# Fitting a minibinder to a bacterial response regulator

The binder covers a largely helical surface on its target, a bacterial DNA-binding response regulator. This surface combines hydrophobic side chains, charged residues and stretches of loop.

Target sequence: MIYVSLVEDDDEIRETIKLLINKAEGYRCISDFRDCETAIPALQKEPPDVLLMDITLPGMSGIEGVRILSEKIPNLDIIMLTVHKSDEIIFDSLCAGACGYLMKNTPPQRLLEAIKEVVDGGSPMSTSIARKVITSFRVTKESPLTRRETEVLNELCKGKSYKIIAETLFVSEDTVHFHIKNIYRKLQVHSKSEAVAKAIREKLV

Starting 80-residue minibinder: GKRTFSMILPNGEKVDLIVEQDDDILKMDMSIGDKEFIVILDLAPEDDDDDKSLTFSDDMTGRDFVEFLQILALLRRALQ

Predicted structure:
Amino acid sequence: MIYVSLVEDDDEIRETIKLLINKAEGYRCISDFRDCETAIPALQKEPPDVLLMDITLPGMSGIEGVRILSEKIPNLDIIMLTVHKSDEIIFDSLCAGACGYLMKNTPPQRLLEAIKEVVDGGSPMSTSIARKVITSFRVTKESPLTRRETEVLNELCKGKSYKIIAETLFVSEDTVHFHIKNIYRKLQVHSKSEAVAKAIREKLV
Amino acid sequence: GKRTFSMILPNGEKVDLIVEQDDDILKMDMSIGDKEFIVILDLAPEDDDDDKSLTFSDDMTGRDFVEFLQILALLRRALQ
Repeated sequence: MIYVSLVEDDDEIRETIKLLINKAEGYRCISDFRDCETAIPALQKEPPDVLLMDITLPGMSGIEGVRILSEKIPNLDIIMLTVHKSDEIIFDSLCAGACGYLMKNTPPQRLLEAIKEVVDGGSPMSTSIARKVITSFRVTKESPLTRRETEVLNELCKGKSYKIIAETLFVSEDTVHFHIKNIYRKLQVHSKSEAVAKAIREKLV
Repeated sequence: GKRTFSMILPNGEKVDLIVEQDDDILKMDMSIGDKEFIVILDLAPEDDDDDKSLTFSDDMTGRDFVEFLQILALLRRALQ
């Protein structure tokens, strides 16, 4: 039996998630709350196996609630269940101690699977969320070139004419000339051969 | 290309992260205390299978992956 608790201020959403959990074999919602202020002392007295936490709550935010609960109940597994997609909110939730992050439109079967994965010692982190965190450390973000400039430089490295580059990238030849001028300025080069050599040497493309 | 990152976690442990990218392959090597996490991400997987885009070192558990992501988020916050 997997014991689940829920913090969600919207009555319809909270009752819907409770019903979903309680109808599933091997799951039980043992407590539900409208805010963190009432949830925190109750959860310390009777902790679930998994807590589902919304972010936007009256009073204390769900992220601050997770931070407090992670300190007070270190072994509590907390999955964010929310409508928020922004990278900053995802990162703040992880910093606070959340072990999972799911959207409220997650299919019911996937939600139940995520709860079980956490209990079984797995990671209920979607690949797309994990990719957001990991890609924030991409080395290519140190390139002085914009994405479009990088695309132009890549085609130039393939030996394509400005006309063919324009056709390939669906822009005008004047736009290609503009990007190449900026590439030369940013890379501090004066010729195609210098730009190509630097692009290969420094892995800009 | 290659970048390195370091920080001291709130618990006092030092984290070292090495990030290497070659074309569409991003390799992350994180050292924390006596532990090492290696995660490889394919930025453009050919068969559109998100599950195949991530590769982990053999002894890395799902909870290790959560810890890895939590530490990455802390590192990113510290760089801001």

All structures and effects on binding described here are computed predictions, not laboratory measurements. Each variant makes swaps in the parent, the best design so far. Residues belong to the binder unless marked as the target's.

## The helix and the sheet

Is a variant with V to S at position 19, L to G at 26 and V to E at 66 predicted to fare better or worse than the parent? In the sheet, V19 touches target F137, and L26 meets target I134 and R138. Helix residue V66 lies against target C99 and S123.

Result: Far worse, by prediction, with no reliable binding pose. Lost hydrophobic packing and a possibly buried charge are plausible causes.

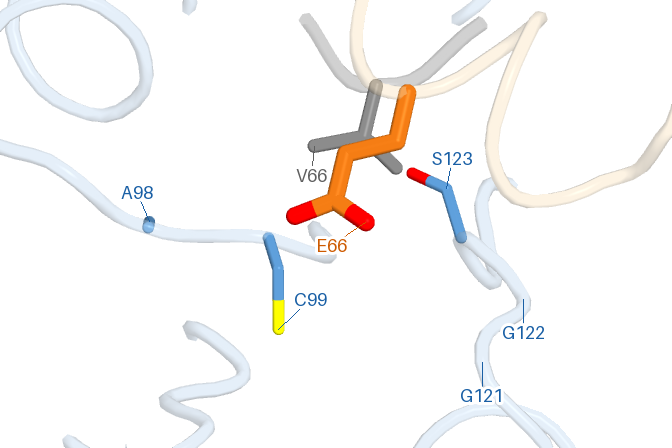
V to E at position 66 near target C99 and S123, with the old side chain gray, the new one orange and target residues blue. Here and below, any dashes link polar atoms that lie close in one sampled model; the description keeps to bonds found in a majority of the models.

Do L to F at position 69, L to I at 74 and R to D at 76 favor or disfavor modelled binding? Along the helix, L69 contacts target M125, A130, V133 and I134, and L74 touches target C95. R76 pairs with target E88 and rests on target F91 and F137.

Result: They are predicted to disfavor it strongly, and the binder's placement becomes uncertain. Phenylalanine may crowd its site, while aspartate may repel target E88.

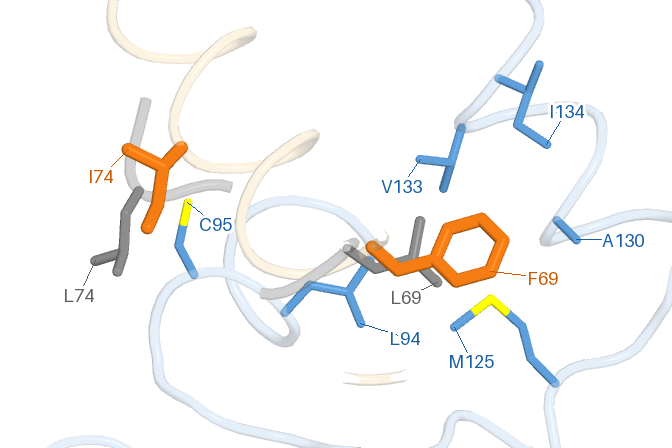
L to F at position 69 and L to I at 74, with target C95, M125, V133 and I134.

Do K to R at position 14, L to E at 43 and R to K at 76 help or hurt? Strand residue K14 has no lasting target contact. Loop residue L43 touches target R138 and bonds through its backbone to target R131. R76 meets target E88, F91 and F137.

Result: They help predicted binding, and this variant becomes the parent. E43 forms a salt bridge with target R138, while K76 trades target E88 for a hydrogen bond to the backbone of target S136. Positions 42 and 43 lose their bonds to target R131. The new charge pair may explain the gain, but no swap is isolated.

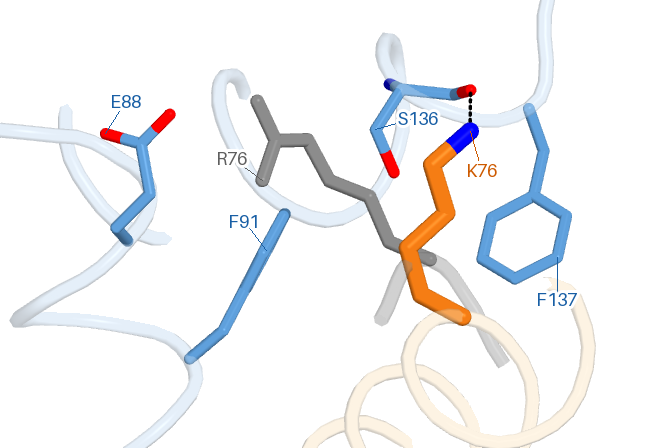
R to K at position 76, with target E88, F91, S136 and F137.

Would predicted binding be better or worse with F to Y at position 5, D to G at 23 and R to Y at 77? Strand residue F5 touches target F137, and loop residue D23 has no regular partner. Helix residue R77 contacts target E88 and C95 and forms a salt bridge with target D92.

Result: Worse in the model, so the parent stays. Y5 still touches target F137. Y77 lies against target F91 and C95 and hydrogen-bonds to target D92, perhaps a poor substitute for the salt bridge.

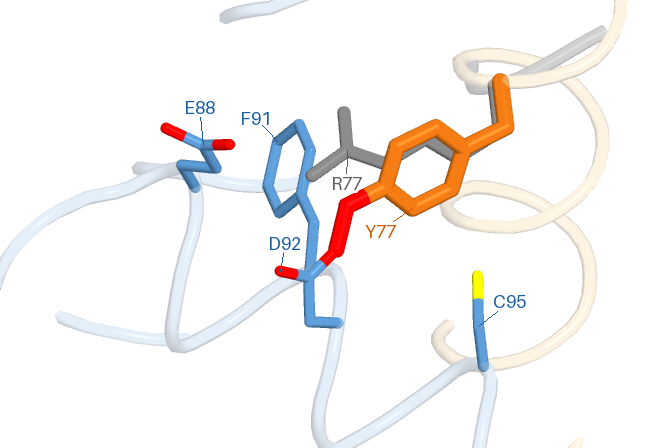
R to Y at position 77, with target E88, F91, D92 and C95.

Is computed binding favored or disfavored by L to D at position 41, G to Q at 62 and Q to L at 70? Strand residue L41 covers target R131 and I134. In the helix, G62 grazes target G121 to S123, while Q70 touches target L94 and bonds to the backbone of target A98.

Result: Strongly disfavored, according to the prediction, which yields no dependable pose. Aspartate probably suits target I134 poorly, and leucine's side chain cannot replace glutamine's hydrogen bond.

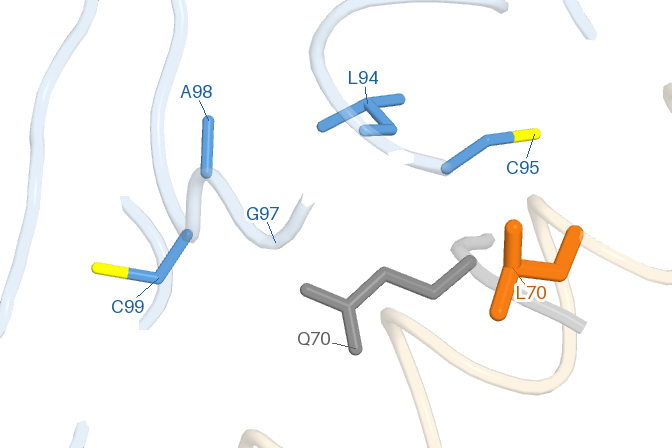
Q to L at position 70, with target L94, G97 and A98.

Does it help or hurt to swap G to F at position 1, F to H at 65 and L to K at 72? Terminal G1 brushes target V139. On the helix, F65 meets target A130, and L72 meets target V133, I134 and F137.

Result: It hurts predicted binding badly, leaving no trustworthy pose. Placing lysine's charge against hydrophobic side chains is a likely contributor.

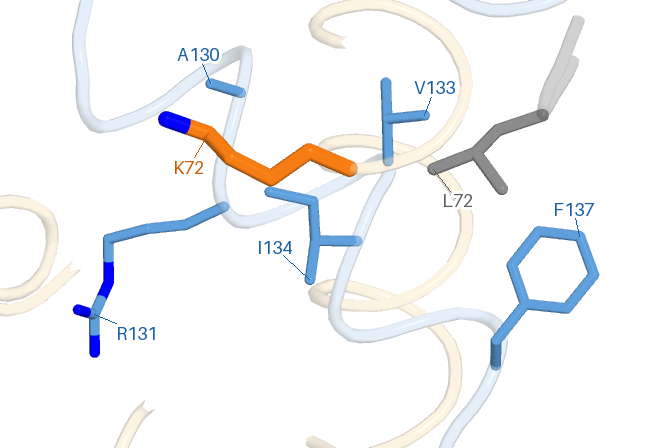
L to K at position 72, overlaid on the parent's pose near target V133, I134 and F137.

## The strands and neighboring loops

Would L to I at position 54 give better or worse predicted binding? This strand leucine only just reaches target A130 and I134.

Result: Better, as computed, making this the new parent. I54 settles against both residues, suggesting that branching nearer the backbone fits this spot more closely.

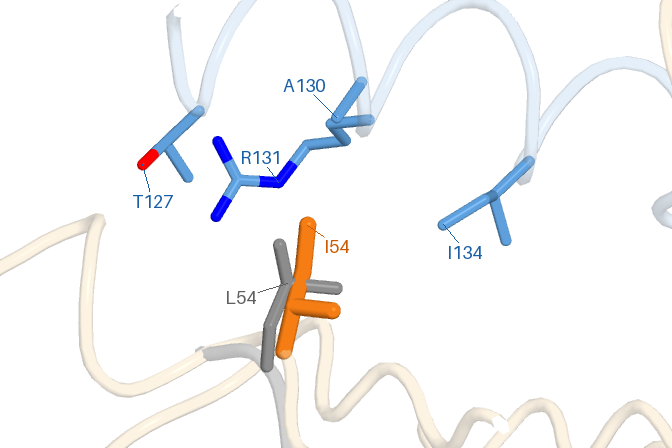
L to I at position 54, with target A130 and I134.

Do F to Y at position 5, P to I at 45 and F to K at 56 favor or disfavor modelled binding? F5 rests on target F137. Neither loop residue P45 nor strand residue F56 keeps a target contact.

Result: They favor predicted binding, and all three carry forward. Y5 retains its contact, and K56 makes no steady one. The I45 backbone bonds to target R131, which D47 now touches too, although I54's packing loosens. Removing proline may let the loop adjust, but the credit cannot be divided.

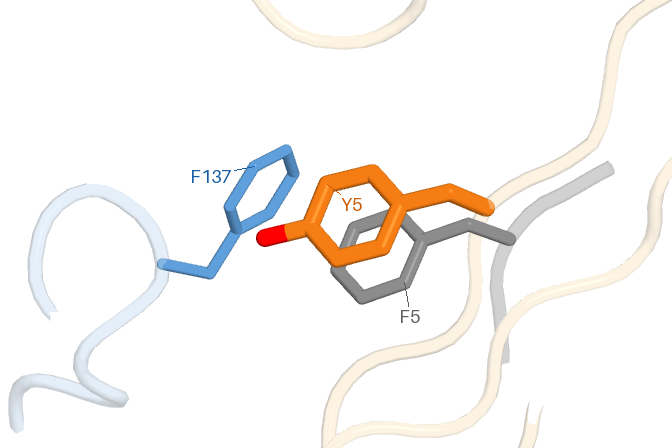
F to Y at position 5, with target F137.

Do D to Q at position 50, D to L at 51 and Q to I at 70 help or hurt? In the loop, D50 skims target T127 and D51 hydrogen-bonds to it. Q70 touches target L94 and bonds to the backbone of target G97 and A98.

Result: They hurt greatly in the model. L51 and I70 still touch the target but lose those hydrogen bonds, and D47 stops packing against target R131. Nonpolar contact apparently cannot make up the difference.

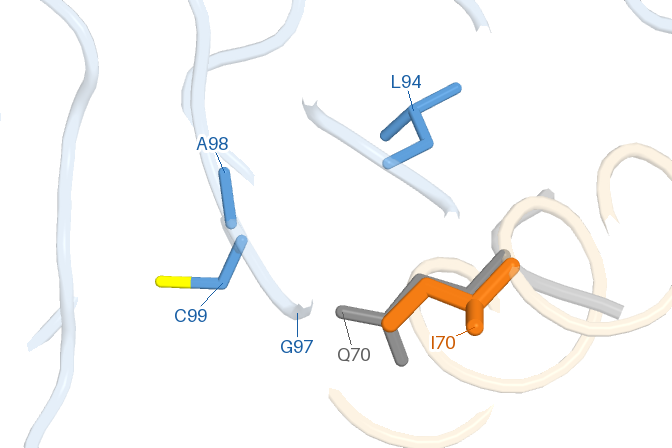
Q to I at position 70, with target L94, G97 and A98.

Is binding expected to be better or worse with I to D at position 45, D to Q at 50 and G to R at 62? The I45 backbone bonds to target R131. D50 lightly touches target T127, as G62 does target G121 to S123.

Result: It is predicted to be far worse. R62 rests on target G122, but position 45 loses its bond and D47 its packing with target R131. A disturbed loop or crowding at 62 could be responsible.

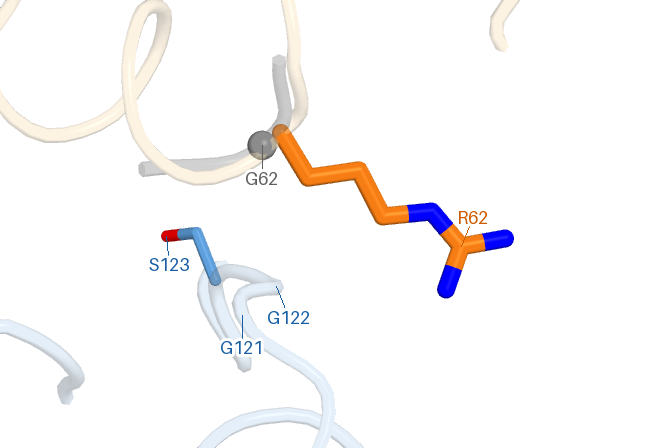
G to R at position 62, with target G121, G122 and S123.

## The helix face and the rim

Do G to L at position 62, L to W at 72 and A to W at 73 favor or disfavor predicted binding? G62 borders target G121 to S123, L72 covers target V133, I134 and F137, and A73 faces target F91 and L94.

Result: They strongly disfavor modelled binding, and no convincing pose emerges. All three add bulk, which probably keeps the helix from seating.

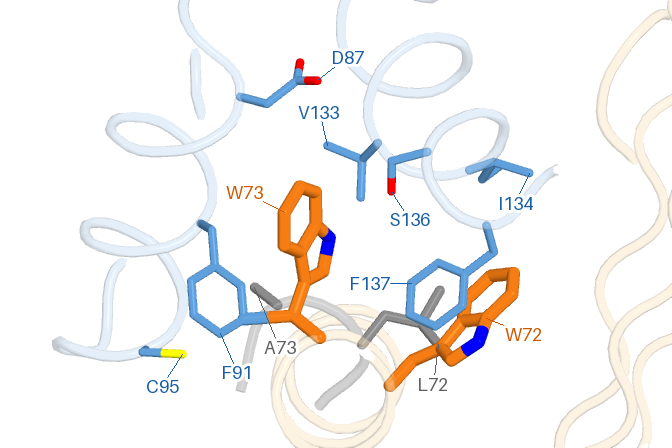
L to W at position 72 and A to W at 73, with target F91, V133, I134 and F137.

Does K to E at position 2 help or hurt? K2, on the first strand, makes only glancing contact with target V139.

Result: Neither, by prediction, so the parent stays. E2 is equally peripheral, suggesting that charge matters little here.

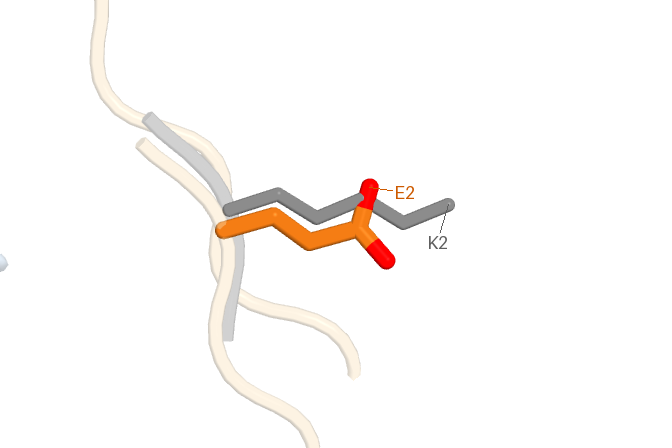
K to E at position 2, with no target residue close enough to draw.

With L to K at position 74, L to I at 75 and K to R at 76, is modelled binding better or worse than the parent's? L74 touches target C95, and L75 target F137. K76 contacts target F91, S136 and F137.

Result: Neither; predicted binding is about the same, and the swaps are dropped. These helix positions keep most contacts, including the bond to target S136, though L69 loses target I134. Lysine's long carbon chain may stand in for leucine at 74.

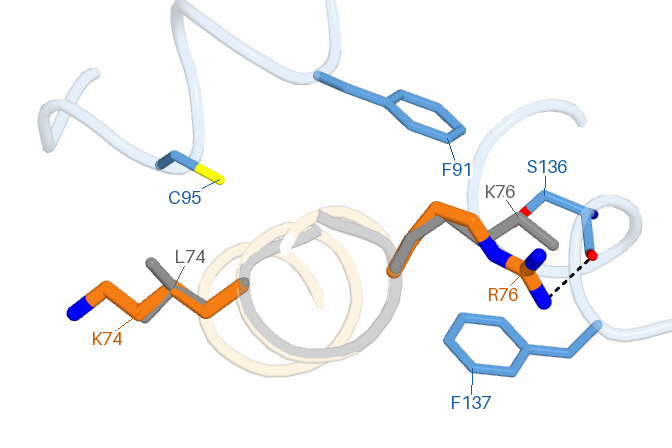
L to K at position 74 and K to R at 76, with target F91, C95, S136 and F137.

## Around target I134 and the nearby loops

Is computed binding favored or disfavored by L to Y at position 41, D to P at 50 and Q to I at 70? L41 lies on target R131 and I134, D50 grazes target T127, and Q70 bonds to target G97 and A98.

Result: Heavily disfavored in the prediction. Y41 exchanges target I134 for T135, I70 keeps only target L94, and I45 loses its bond to target R131. These losses seem to outweigh new contacts made by R3, Q21 and E46.

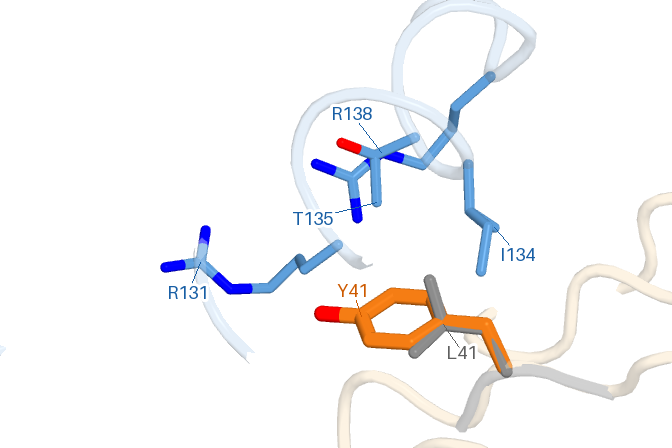
L to Y at position 41 near target R131, I134 and T135, with the parent overlaid on the variant's pose.

Do L to F at position 26, I to E at 54 and F to I at 68 help or hurt? L26 meets target I134 and R138. Helix residue F68 also touches target I134, which I54 merely brushes.

Result: They hurt computed binding severely. F26 lies against target F137 and R138, E54 and I68 lack steady contacts, and Y5 and L41 lose their packing. Although V39 now reaches target I134, poorer coverage of that residue probably contributes.

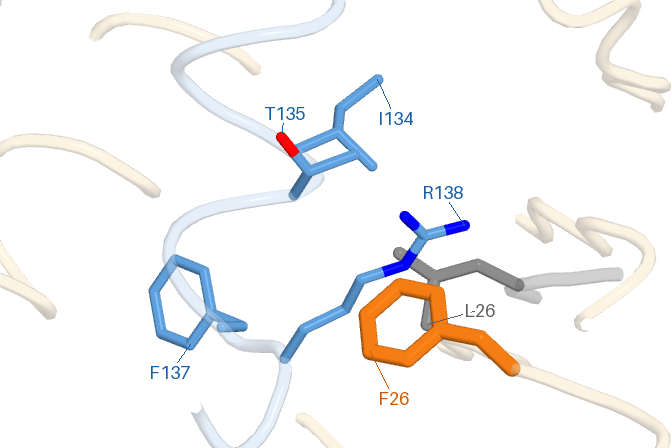
L to F at position 26, with target I134, F137 and R138.

Is the variant with R to K at position 63 predicted to hold the target more or less tightly than the parent does? This helix arginine forms a salt bridge with target D77 and hydrogen bonds with the backbone of target V118 and G121.

Result: Neither; modelled binding is about level, and the parent is kept. K63 retains only the salt bridge, so the positive charge may be what matters most.

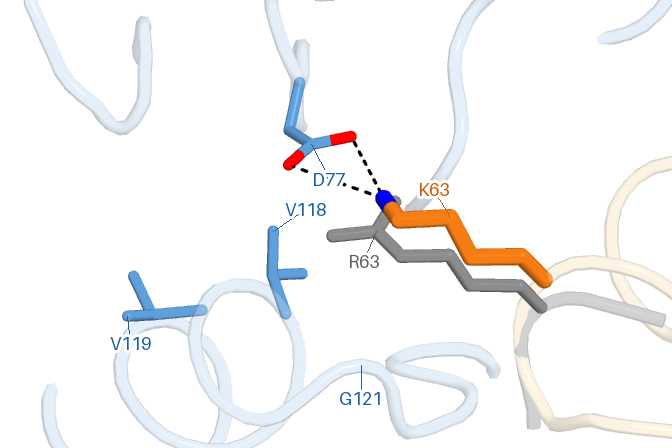
R to K at position 63, with target D77, V118 and G121.

Do V to T at position 19, D to Q at 47 and L to D at 69 favor or disfavor predicted binding? V19 skims target F137 and V139. Loop residue D47 bonds to target S128 and touches target R131. L69 sits among target M125, A130, V133 and I134.

Result: They are expected to disfavor it sharply, and the pose is unresolved. Burying aspartate among nonpolar residues is a likely cause.

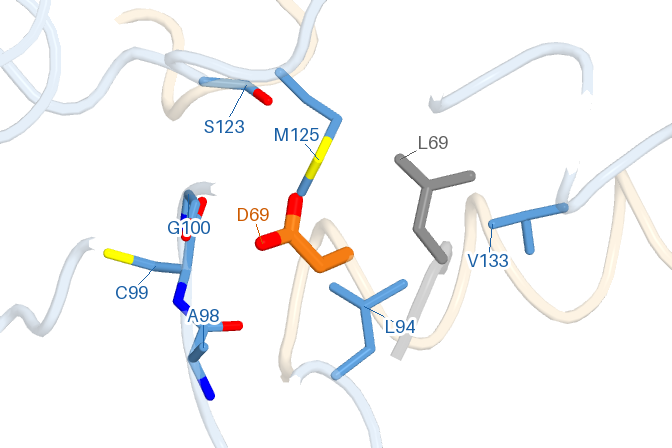
L to D at position 69, overlaid on the parent's pose near target L94, M125 and V133.

## The whole interface

The best design is predicted to bind far better than the start. It carries F to Y at position 5, K to R at 14, L to E at 43, P to I at 45, L to I at 54, F to K at 56 and R to K at 76.

Final sequence: GKRTYSMILPNGERVDLIVEQDDDILKMDMSIGDKEFIVILDEAIEDDDDDKSITKSDDMTGRDFVEFLQILALLKRALQ

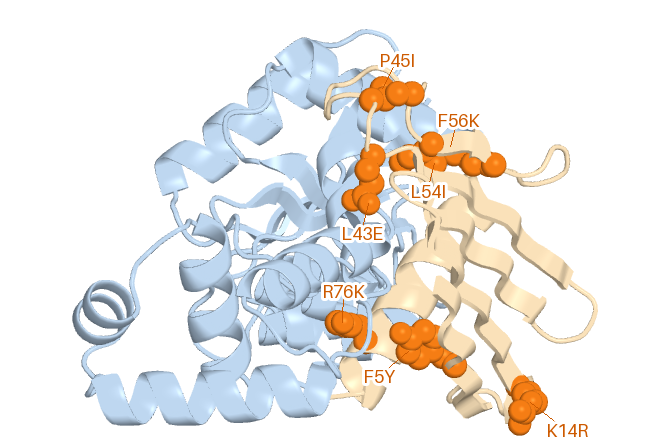
The final complex, with the target pale blue, the binder pale orange and side chains that differ from the start as orange spheres.

Most swaps come in groups, so preferences at single positions are largely inferred. The predictions favor hydrophobic cover over target A130, V133, I134 and F137, supplied by L26, M28 and L41 in the sheet and F65, F68, L69 and L72 in the helix. They also prefer isoleucine to leucine at 54.

Around that core, they favor matched polar partners: Q70 for the backbone of target G97 and A98, E43 for target R138, R77 for target D92, and a loop from 45 to 53 that hydrogen-bonds to target T127, S128 and R131. Either arginine or lysine appears acceptable at 63 and 76.

The predictions argue against charges at 41, 54, 66, 69 and 72, added bulk at 62 and 73, larger aromatic rings in place of core leucines, and nonpolar replacements for Q70.